The binder covers a patch of a DUF559 domain-containing protein from Roseivirga, formed by helices near the target's N-terminus and by neighbouring strands and loops. This surface mixes nonpolar side chains with charged ones, many of them basic.

Target sequence: MTERKMFYGASPTLFEQAKRLRENMTYHEKLLWEKIKSNQIHGLRFKAQHPIAIYIVDFYCHKLKLVIEVDGKNHMEKDQAEYDADRSHELHDFGISVIRFSNQEIEQNIEKVITEISNLCLNLLRHISSE

Starting binder, an 81-residue minibinder with four helices: ERREVRLILRFLDRAERLAEAYASDRESRRLARRFARFRRRIRRGGSPALRRRAAFAALQIAWIFGDDSGDEDALFRILFQ

Backbone model:
């Protein structure tokens, strides 16, 4: 039960893939990670390259059930667009919020990206506190 | 092996501490019971399959609650040997 709620059935093989991705994060993923790691955003713990079900998400905060994705520019492929839509729907069904930023946004306006993340995190924290 | 058993027990103990620090009280209680069961069975000479299950459980908790340390390499070797 508990493992299903944290990783939604993710297999050990998926964790091995996630480890490799963590060791080989893209330039833009590293830029964002440097700003959110080490509990920098309202004391919240984020994890890079987190396994969920059959997917690996770029950054995940379990307390908020929040995924942050760094989107490449390869969404023009039809099969990729269907895969991304299925992924987003499944994450939403798990109660996971997803926010996405392009490589361009991260490289050219990281301060705005961090402000958006910070505001979203604060709003989500308020909802947890009102429960 | 005995070295492998010591590593698994160390990681189970760390995983329990991480769960206590960061998981909800209900999640923490469930995880504590699960880790205690793993520790007991592993100390009695648990099978390779049991050791892999225990290593994976410890890895999952370290992955979500840990500080991104590199300690997990030994757990991956146990899982994929």
């Amino acid at each position: 039960m508990t493992e299903r709620k944290m990783f939604y059935g993710a297999s050990p093989t998926l964790f091995e893939q996630a480890k490799r991705l963590r060791e080989n994060m893209t330039y833009h993923e590293k830029l964002l990670w440097e700003k959110i790691k080490s509990n920098q955003i309202h004391g919240l713990r984020f994890k890079a390259q987190h396994p969920i079900a059959i997917y690996i998400v770029d950054f995940y905060c379990h307390k908020l059930k929040l995924v942050i994705e760094v989107d490449g520019k390869n969404h023009m492929e039809k099969d990729q667009a269907e895969y991304d839509a299925d992924r987003s729907h499944e994450l939403h069904d798990f109660g996971i919020s997803v926010i996405r930023f392009s490589n361009q946004e991260i490289e050219q306006n990281i301060e705005k990206v961090i402000t958006e993340i910070s505001n979203l995190c604060l709003n989500l924290l308020r909802h947890i506190s009102s429960e | 092996e005995r070295r492998e058993v010591r590593l698994i027990l160390r990681f189970l103990d760390r995983a329990e501490r991480l769960a206590e620090a960061y998981a909800s009280d209900r999640e923490s209680r469930r995880l504590a019971r699960r880790f205690a069961r793993f520790r007991r069975r592993i100390r009695r000479g648990g099978s390779p399959a049991l050791r892999r299950r225990a290593a994976f459980a410890a890895l999952q908790i370290a992955w979500i609650f840990g500080d991104d340390s590199g300690d997990e390499d030994a757990l991956f070797r146990i899982l994929f040997q």

Every structure here, and every gain, loss or tie, is computed rather than measured. Each round mutates the binder in the best design so far and is compared with that design.

## Round 1: Positions 65 and 80

Problem: What does F65L/F80H, in helices 3 and 4, do to the starting design?

Solution: It is predicted to bind far worse. Phe65 originally lies against the target's Met6 and His62, while Phe80 covers its Pro12, Thr13 and Glu16. The variant cannot be placed reliably on the target. Leucine is smaller and histidine more polar, so either may weaken the packing.

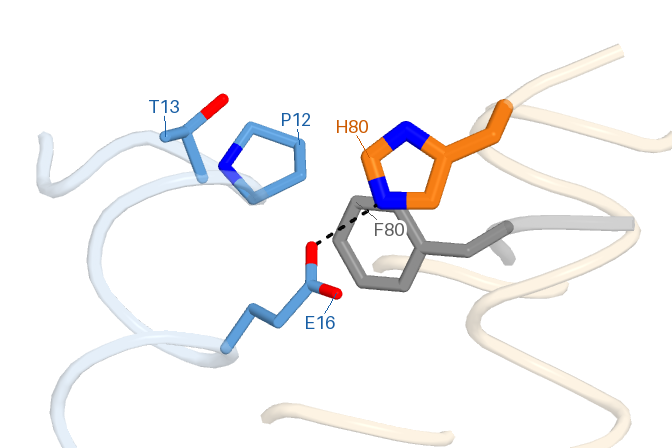
F80H beside the target's Pro12, Thr13 and Glu16, with the old side chain gray, the new one orange and target residues blue. Here and below, any dashes link polar atoms that lie close in one sampled model; the text goes by what most predictions agree on, which may be fewer bonds.

## Round 2: Positions 22 and 27

Problem: How does Y22Q/E27N, in helices 1 and 2, fare?

Solution: The variant is inferior by the score, and its position on the target is uncertain. Tyr22 both hydrogen-bonds to and rests against the target's Arg45, whereas Glu27 only grazes its Met6 and His62. Losing the ring is a plausible cost, though the mutations are not separated.

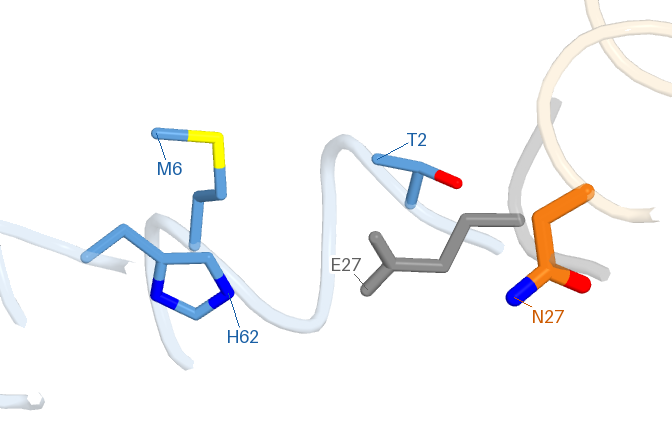
E27N near the target's Thr2, Met6 and His62.

## Round 3: Position 26

Problem: What follows from R26E, a charge reversal in helix 2?

Solution: The design is predicted to bind far better, and R26E is carried forward. Neither side chain makes a lasting target contact. Elsewhere, Tyr22 gains a hydrogen bond to the target's Asn39, while Phe56 leaves its Ser11 and Asp67 loses a salt bridge to its Arg45. These shifts hardly explain the gain. Less positive charge may suit the basic target surface or steady the arginine-rich binder.

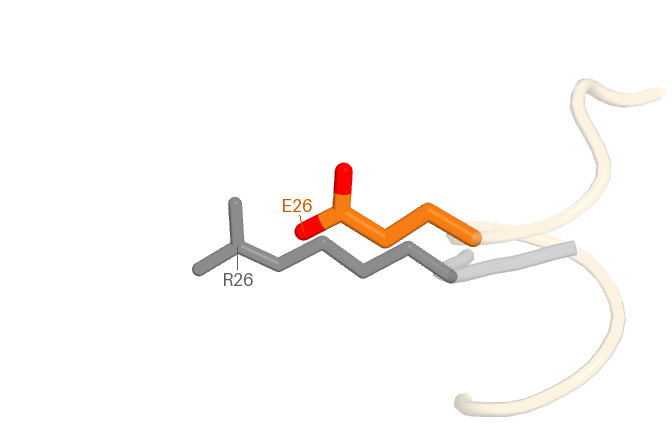
R26E, with no target residue close enough to be drawn.

## Round 4: Positions 31 and 64

Problem: What is the effect of L31A/I64L, in helices 2 and 3?

Solution: It is predicted to bind worse. Ile64 nestles among the target's Met6, Phe7, His50, Tyr60 and His62, and leucine, which branches differently, keeps all but His50. Ala31 gives up Leu31's faint contact with the target's Glu3 and Met6, and Arg34 loses its salt bridge to that glutamate. Either mutation could be responsible.

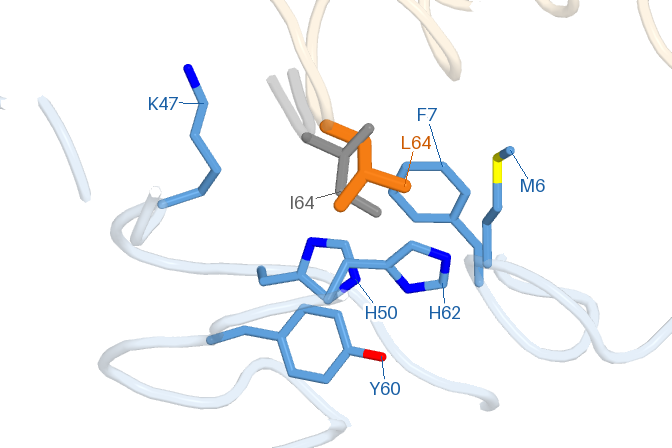
I64L among the target's Met6, Phe7, His50, Tyr60 and His62.

## Round 5: Position 64

Problem: What happens with I64V, which removes one carbon from the side chain?

Solution: The result is far inferior by the score. Valine keeps the target's Met6 and Phe7 but no longer reaches its His50, Tyr60 or His62, and the binder's Phe65 also loses that last contact. In this design, the shorter side chain appears to underfill the pocket.

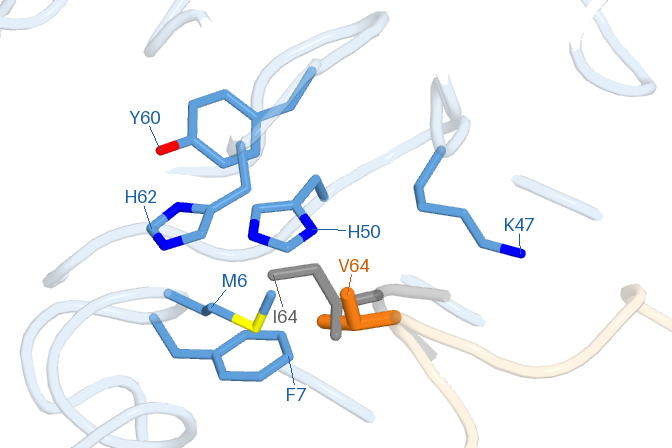
I64V with the target's Met6, Phe7, His50, Tyr60 and His62.

## Round 6: Positions 34, 56 and 64

Problem: How does R34Y/F56V/I64F, across helices 2 and 3, compare?

Solution: It is predicted to bind far worse, and no dependable arrangement emerges. Tyrosine cannot reproduce Arg34's salt bridge to the target's Glu3. Valine offers less surface than Phe56, which touches the target's Met1, Thr2, Pro12 and Phe15, and a ring at 64 may crowd the pocket. The individual effects are unknown.

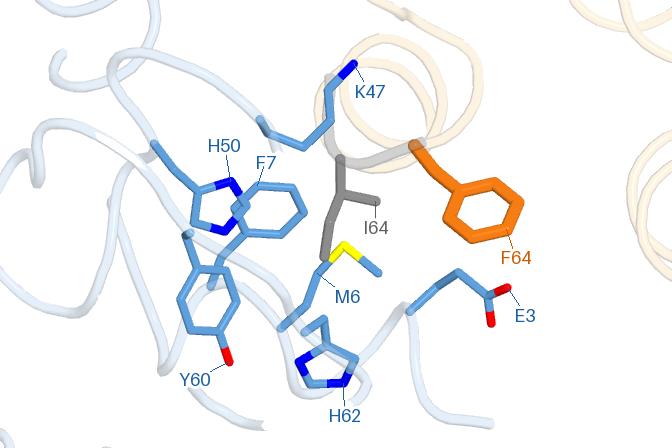
I64F amid the target's Met6, Phe7, His50, Tyr60 and His62.

## Round 7: Position 60

Problem: What does Q60L, a nonpolar substitution in helix 3, bring?

Solution: By the score it is far inferior, and the modelled complex is unreliable. Gln60 hydrogen-bonds to the backbone of the target's Met1 and Glu3 while lying against its Thr2, Glu3, Phe7 and Phe15. Leucine has similar bulk but cannot form those bonds, which probably help position the target's N-terminus.

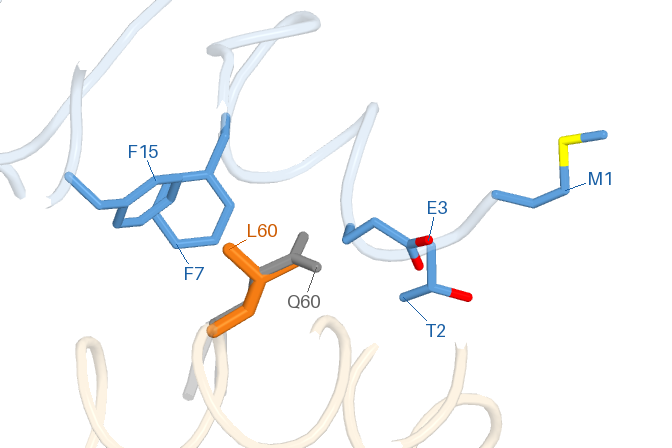
Q60L beside the target's Met1, Thr2, Glu3, Phe7 and Phe15.

## Round 8: Position 27

Problem: How does the design respond to E27Y in helix 2?

Solution: Predicted binding is far worse. In the best design so far, Glu27 hydrogen-bonds to the target's His62, but the variant has no trustworthy placement. Tyrosine removes a negative charge and adds bulk, and may be unable to present its hydroxyl where the carboxylate sits.

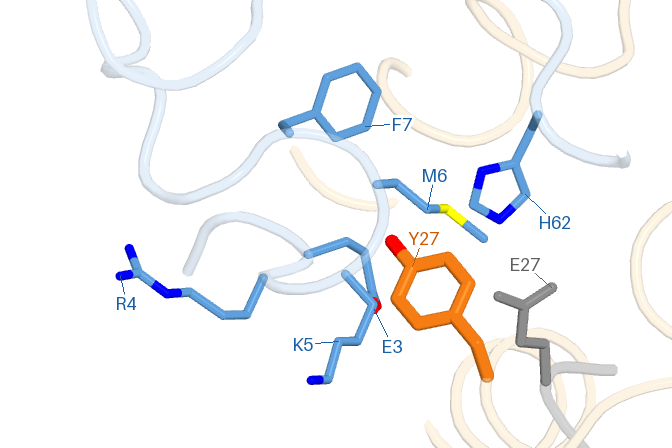
E27Y, laid onto the earlier design's pose, near the target's Lys5, Met6 and His62.

## Round 9: Positions 22 and 65

Problem: What comes of Y22I/F65Y, in helices 1 and 3?

Solution: The pair is predicted to bind far worse. Ile22 loses both Tyr22's hydrogen bond to the target's Asn39 and its packing against Arg45. Tyr65 keeps the target's Met6, but loses its His62 and the backbone hydrogen bond to its Arg45. The added hydroxyl may fit poorly, although both sites lose contacts.

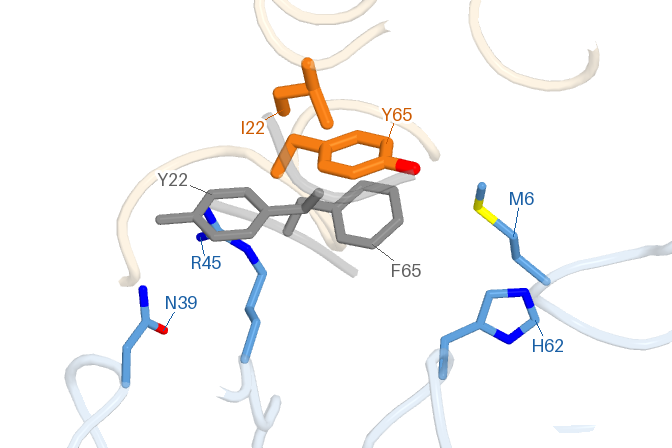
F65Y and Y22I with the target's Met6, Asn39, Arg45 and His62.

## Round 10: Positions 22 and 27

Problem: What is the result of shortening two side chains with Y22N/E27D?

Solution: It is inferior by the score. Asn22 hydrogen-bonds to the target's Arg45, but lacks tyrosine's packing there and its bond to Asn39. Asp27 keeps glutamate's charge yet loses the hydrogen bond to the target's His62. Reach may matter at either position.

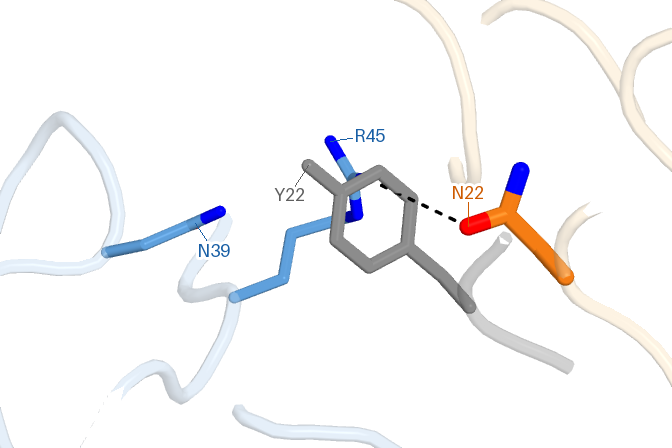
Y22N near the target's Asn39 and Arg45.

## Round 11: Positions 34 and 67

Problem: How does R34M/D67Y, in helix 2 and the loop after helix 3, perform?

Solution: This variant is predicted to bind far worse. Met34 drops the salt bridge to the target's Glu3, and Tyr67 loses Asp67's slight contact with its Arg45 and Lys47. Neither finds a steady partner. Both mutations remove a charge facing an opposite one, a likely cost.

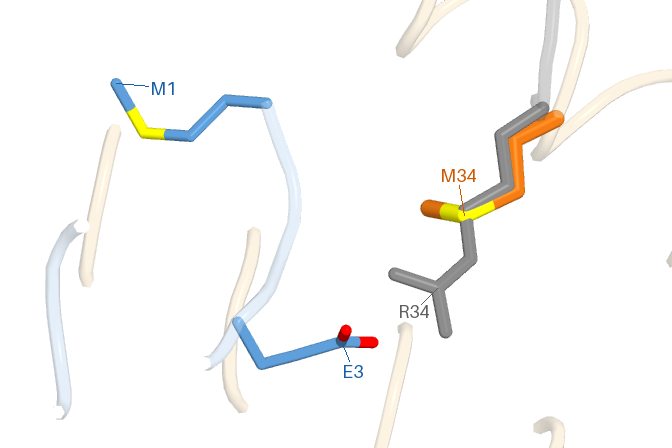
R34M near the target's Met1 and Glu3.

## Round 12: Position 60

Problem: What does Q60S, with its small polar side chain, do?

Solution: It proves far inferior by the score. Serine still touches the target's Glu3 and Phe7, but loses its Thr2 and Phe15 and the hydrogen bonds to its backbone. Together with Q60L, this suggests that the position needs both length and a polar tip.

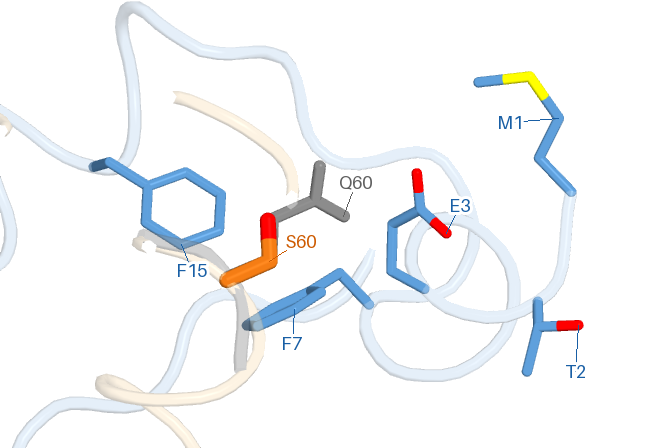
Q60S beside the target's Met1, Thr2, Glu3, Phe7 and Phe15.

## Round 13: Position 68

Problem: What is the effect of D68Q, in the loop before helix 4?

Solution: The design is predicted to bind far worse. Asp68 forms a salt bridge with the target's Lys47, whereas Gln68 merely brushes its Arg22. A new hydrogen bond from the backbone of the binder's Ile64 to that lysine apparently cannot compensate. These basic neighbours seem to favor an acid.

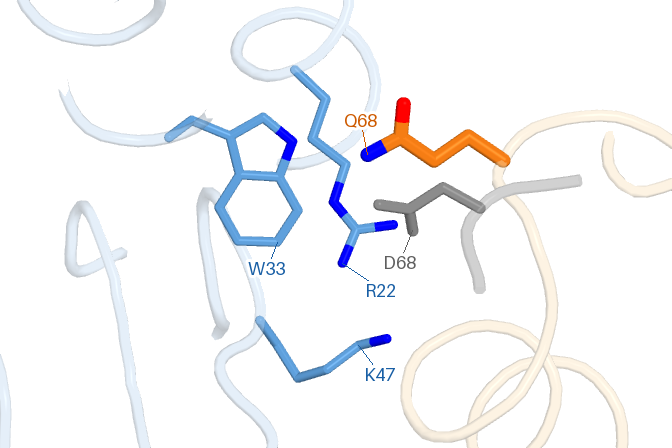
D68Q near the target's Arg22, Trp33 and Lys47.

## Round 14: Positions 63 and 66

Problem: How does W63Y/G66A, around the end of helix 3, turn out?

Solution: It is far inferior by the score, with no convincing placement. Trp63 contacts the target's Phe7, Phe15, Ala18, Lys19, Arg22 and Pro51, and hydrogen-bonds to the backbone of its Gln49. Gly66 bonds through its own backbone to the target's Lys47. Tyrosine may underfill the site, or alanine may strain the turn.

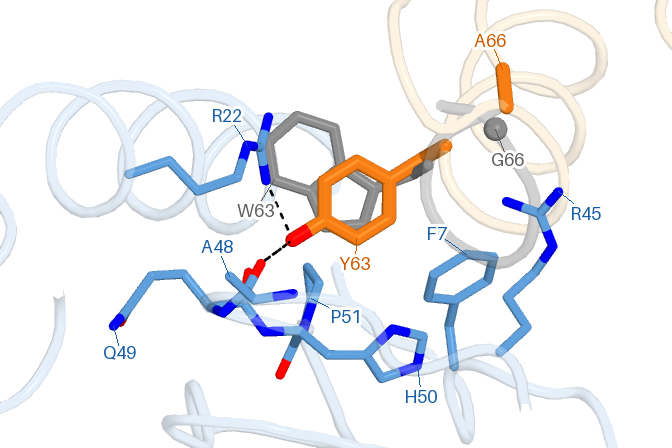
W63Y and G66A with the target's Phe7, Arg22, Arg45, Gln49 and Pro51.

## Round 15: Positions 30, 72 and 79

Problem: What follows from R30D/E72D/L79I, in helices 2 and 4?

Solution: The trio is predicted to bind better and is carried forward. Position 30 trades a salt bridge with the target's Glu3 for a hydrogen bond to its Thr2, which the binder's Glu27 and Leu31 now also touch. Position 72 still has no stable contact, and 79 still grazes the target's Pro12. A closer fit around the target's N-terminus may help, but no mutation can be credited alone.

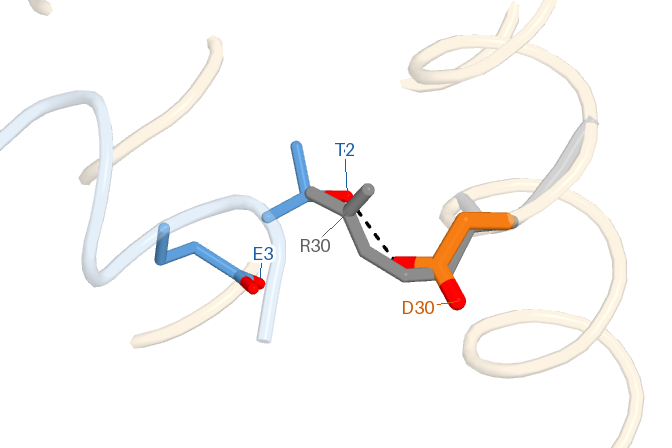
R30D beside the target's Thr2 and Glu3.

## Round 16: Positions 64 and 75

Problem: What does I64V/L75A, in helices 3 and 4, do to the best design so far?

Solution: It is superior by the score, and both mutations are kept. Val64 retains the target's Phe7, His50 and Tyr60 while losing its Met6 and His62. Asp68 switches its salt bridge from the target's Lys47 to its Arg22. Neither side chain at 75 holds a target contact. The contacts do not explain the gain, and the contrast with round 5 suggests that valine's effect depends on L75A or on the mutations from round 15.

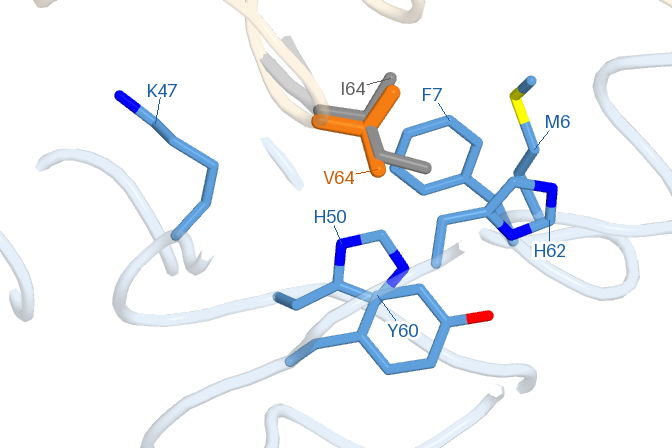
I64V surrounded by the target's Met6, Phe7, His50, Tyr60 and His62.

## What the predictions favor

The best design overall carries R26E/R30D/I64V/E72D/L75A/L79I. It is predicted to bind far better than the start, and its interface is modelled with confidence.

Final binder: ERREVRLILRFLDRAERLAEAYASDEESRDLARRFARFRRRIRRGGSPALRRRAAFAALQIAWVFGDDSGDDDAAFRIIFQ

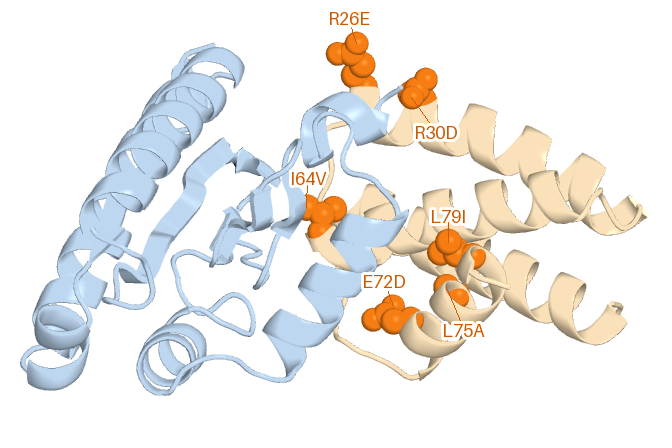
The whole final complex, with the target pale blue, the binder pale orange and side chains that differ from the start as orange spheres.

The predictions favor a nonpolar core on helix 3, with Trp63 against the target's Phe7 and Phe15, Phe65 against its Met6 and His62, and a compact aliphatic side chain at 64, where the choice of isoleucine or valine depends on the rest of the binder. Phe56, Phe76 and Phe80 extend this cover along the target's Pro12 to Lys19.

Around the core, they favor polar side chains with enough reach: Gln60 by the target's N-terminus, Tyr22 for its Asn39 and Arg45, and Glu27 for its His62. Gly66 offers a backbone hydrogen bond, while Asp67, Asp68 and Asp73 face the target's Arg45, Arg22 and Lys19. Arg34 pairs with the target's Glu3, and acids replace arginines at binder positions 26 and 30.

Single mutations argue against leucine or serine at 60, tyrosine at 27 and loss of the charge at 68. Combined mutations suggest, less firmly, avoiding replacement of the interface's aromatic residues, Gly66, Arg34 or Asp67.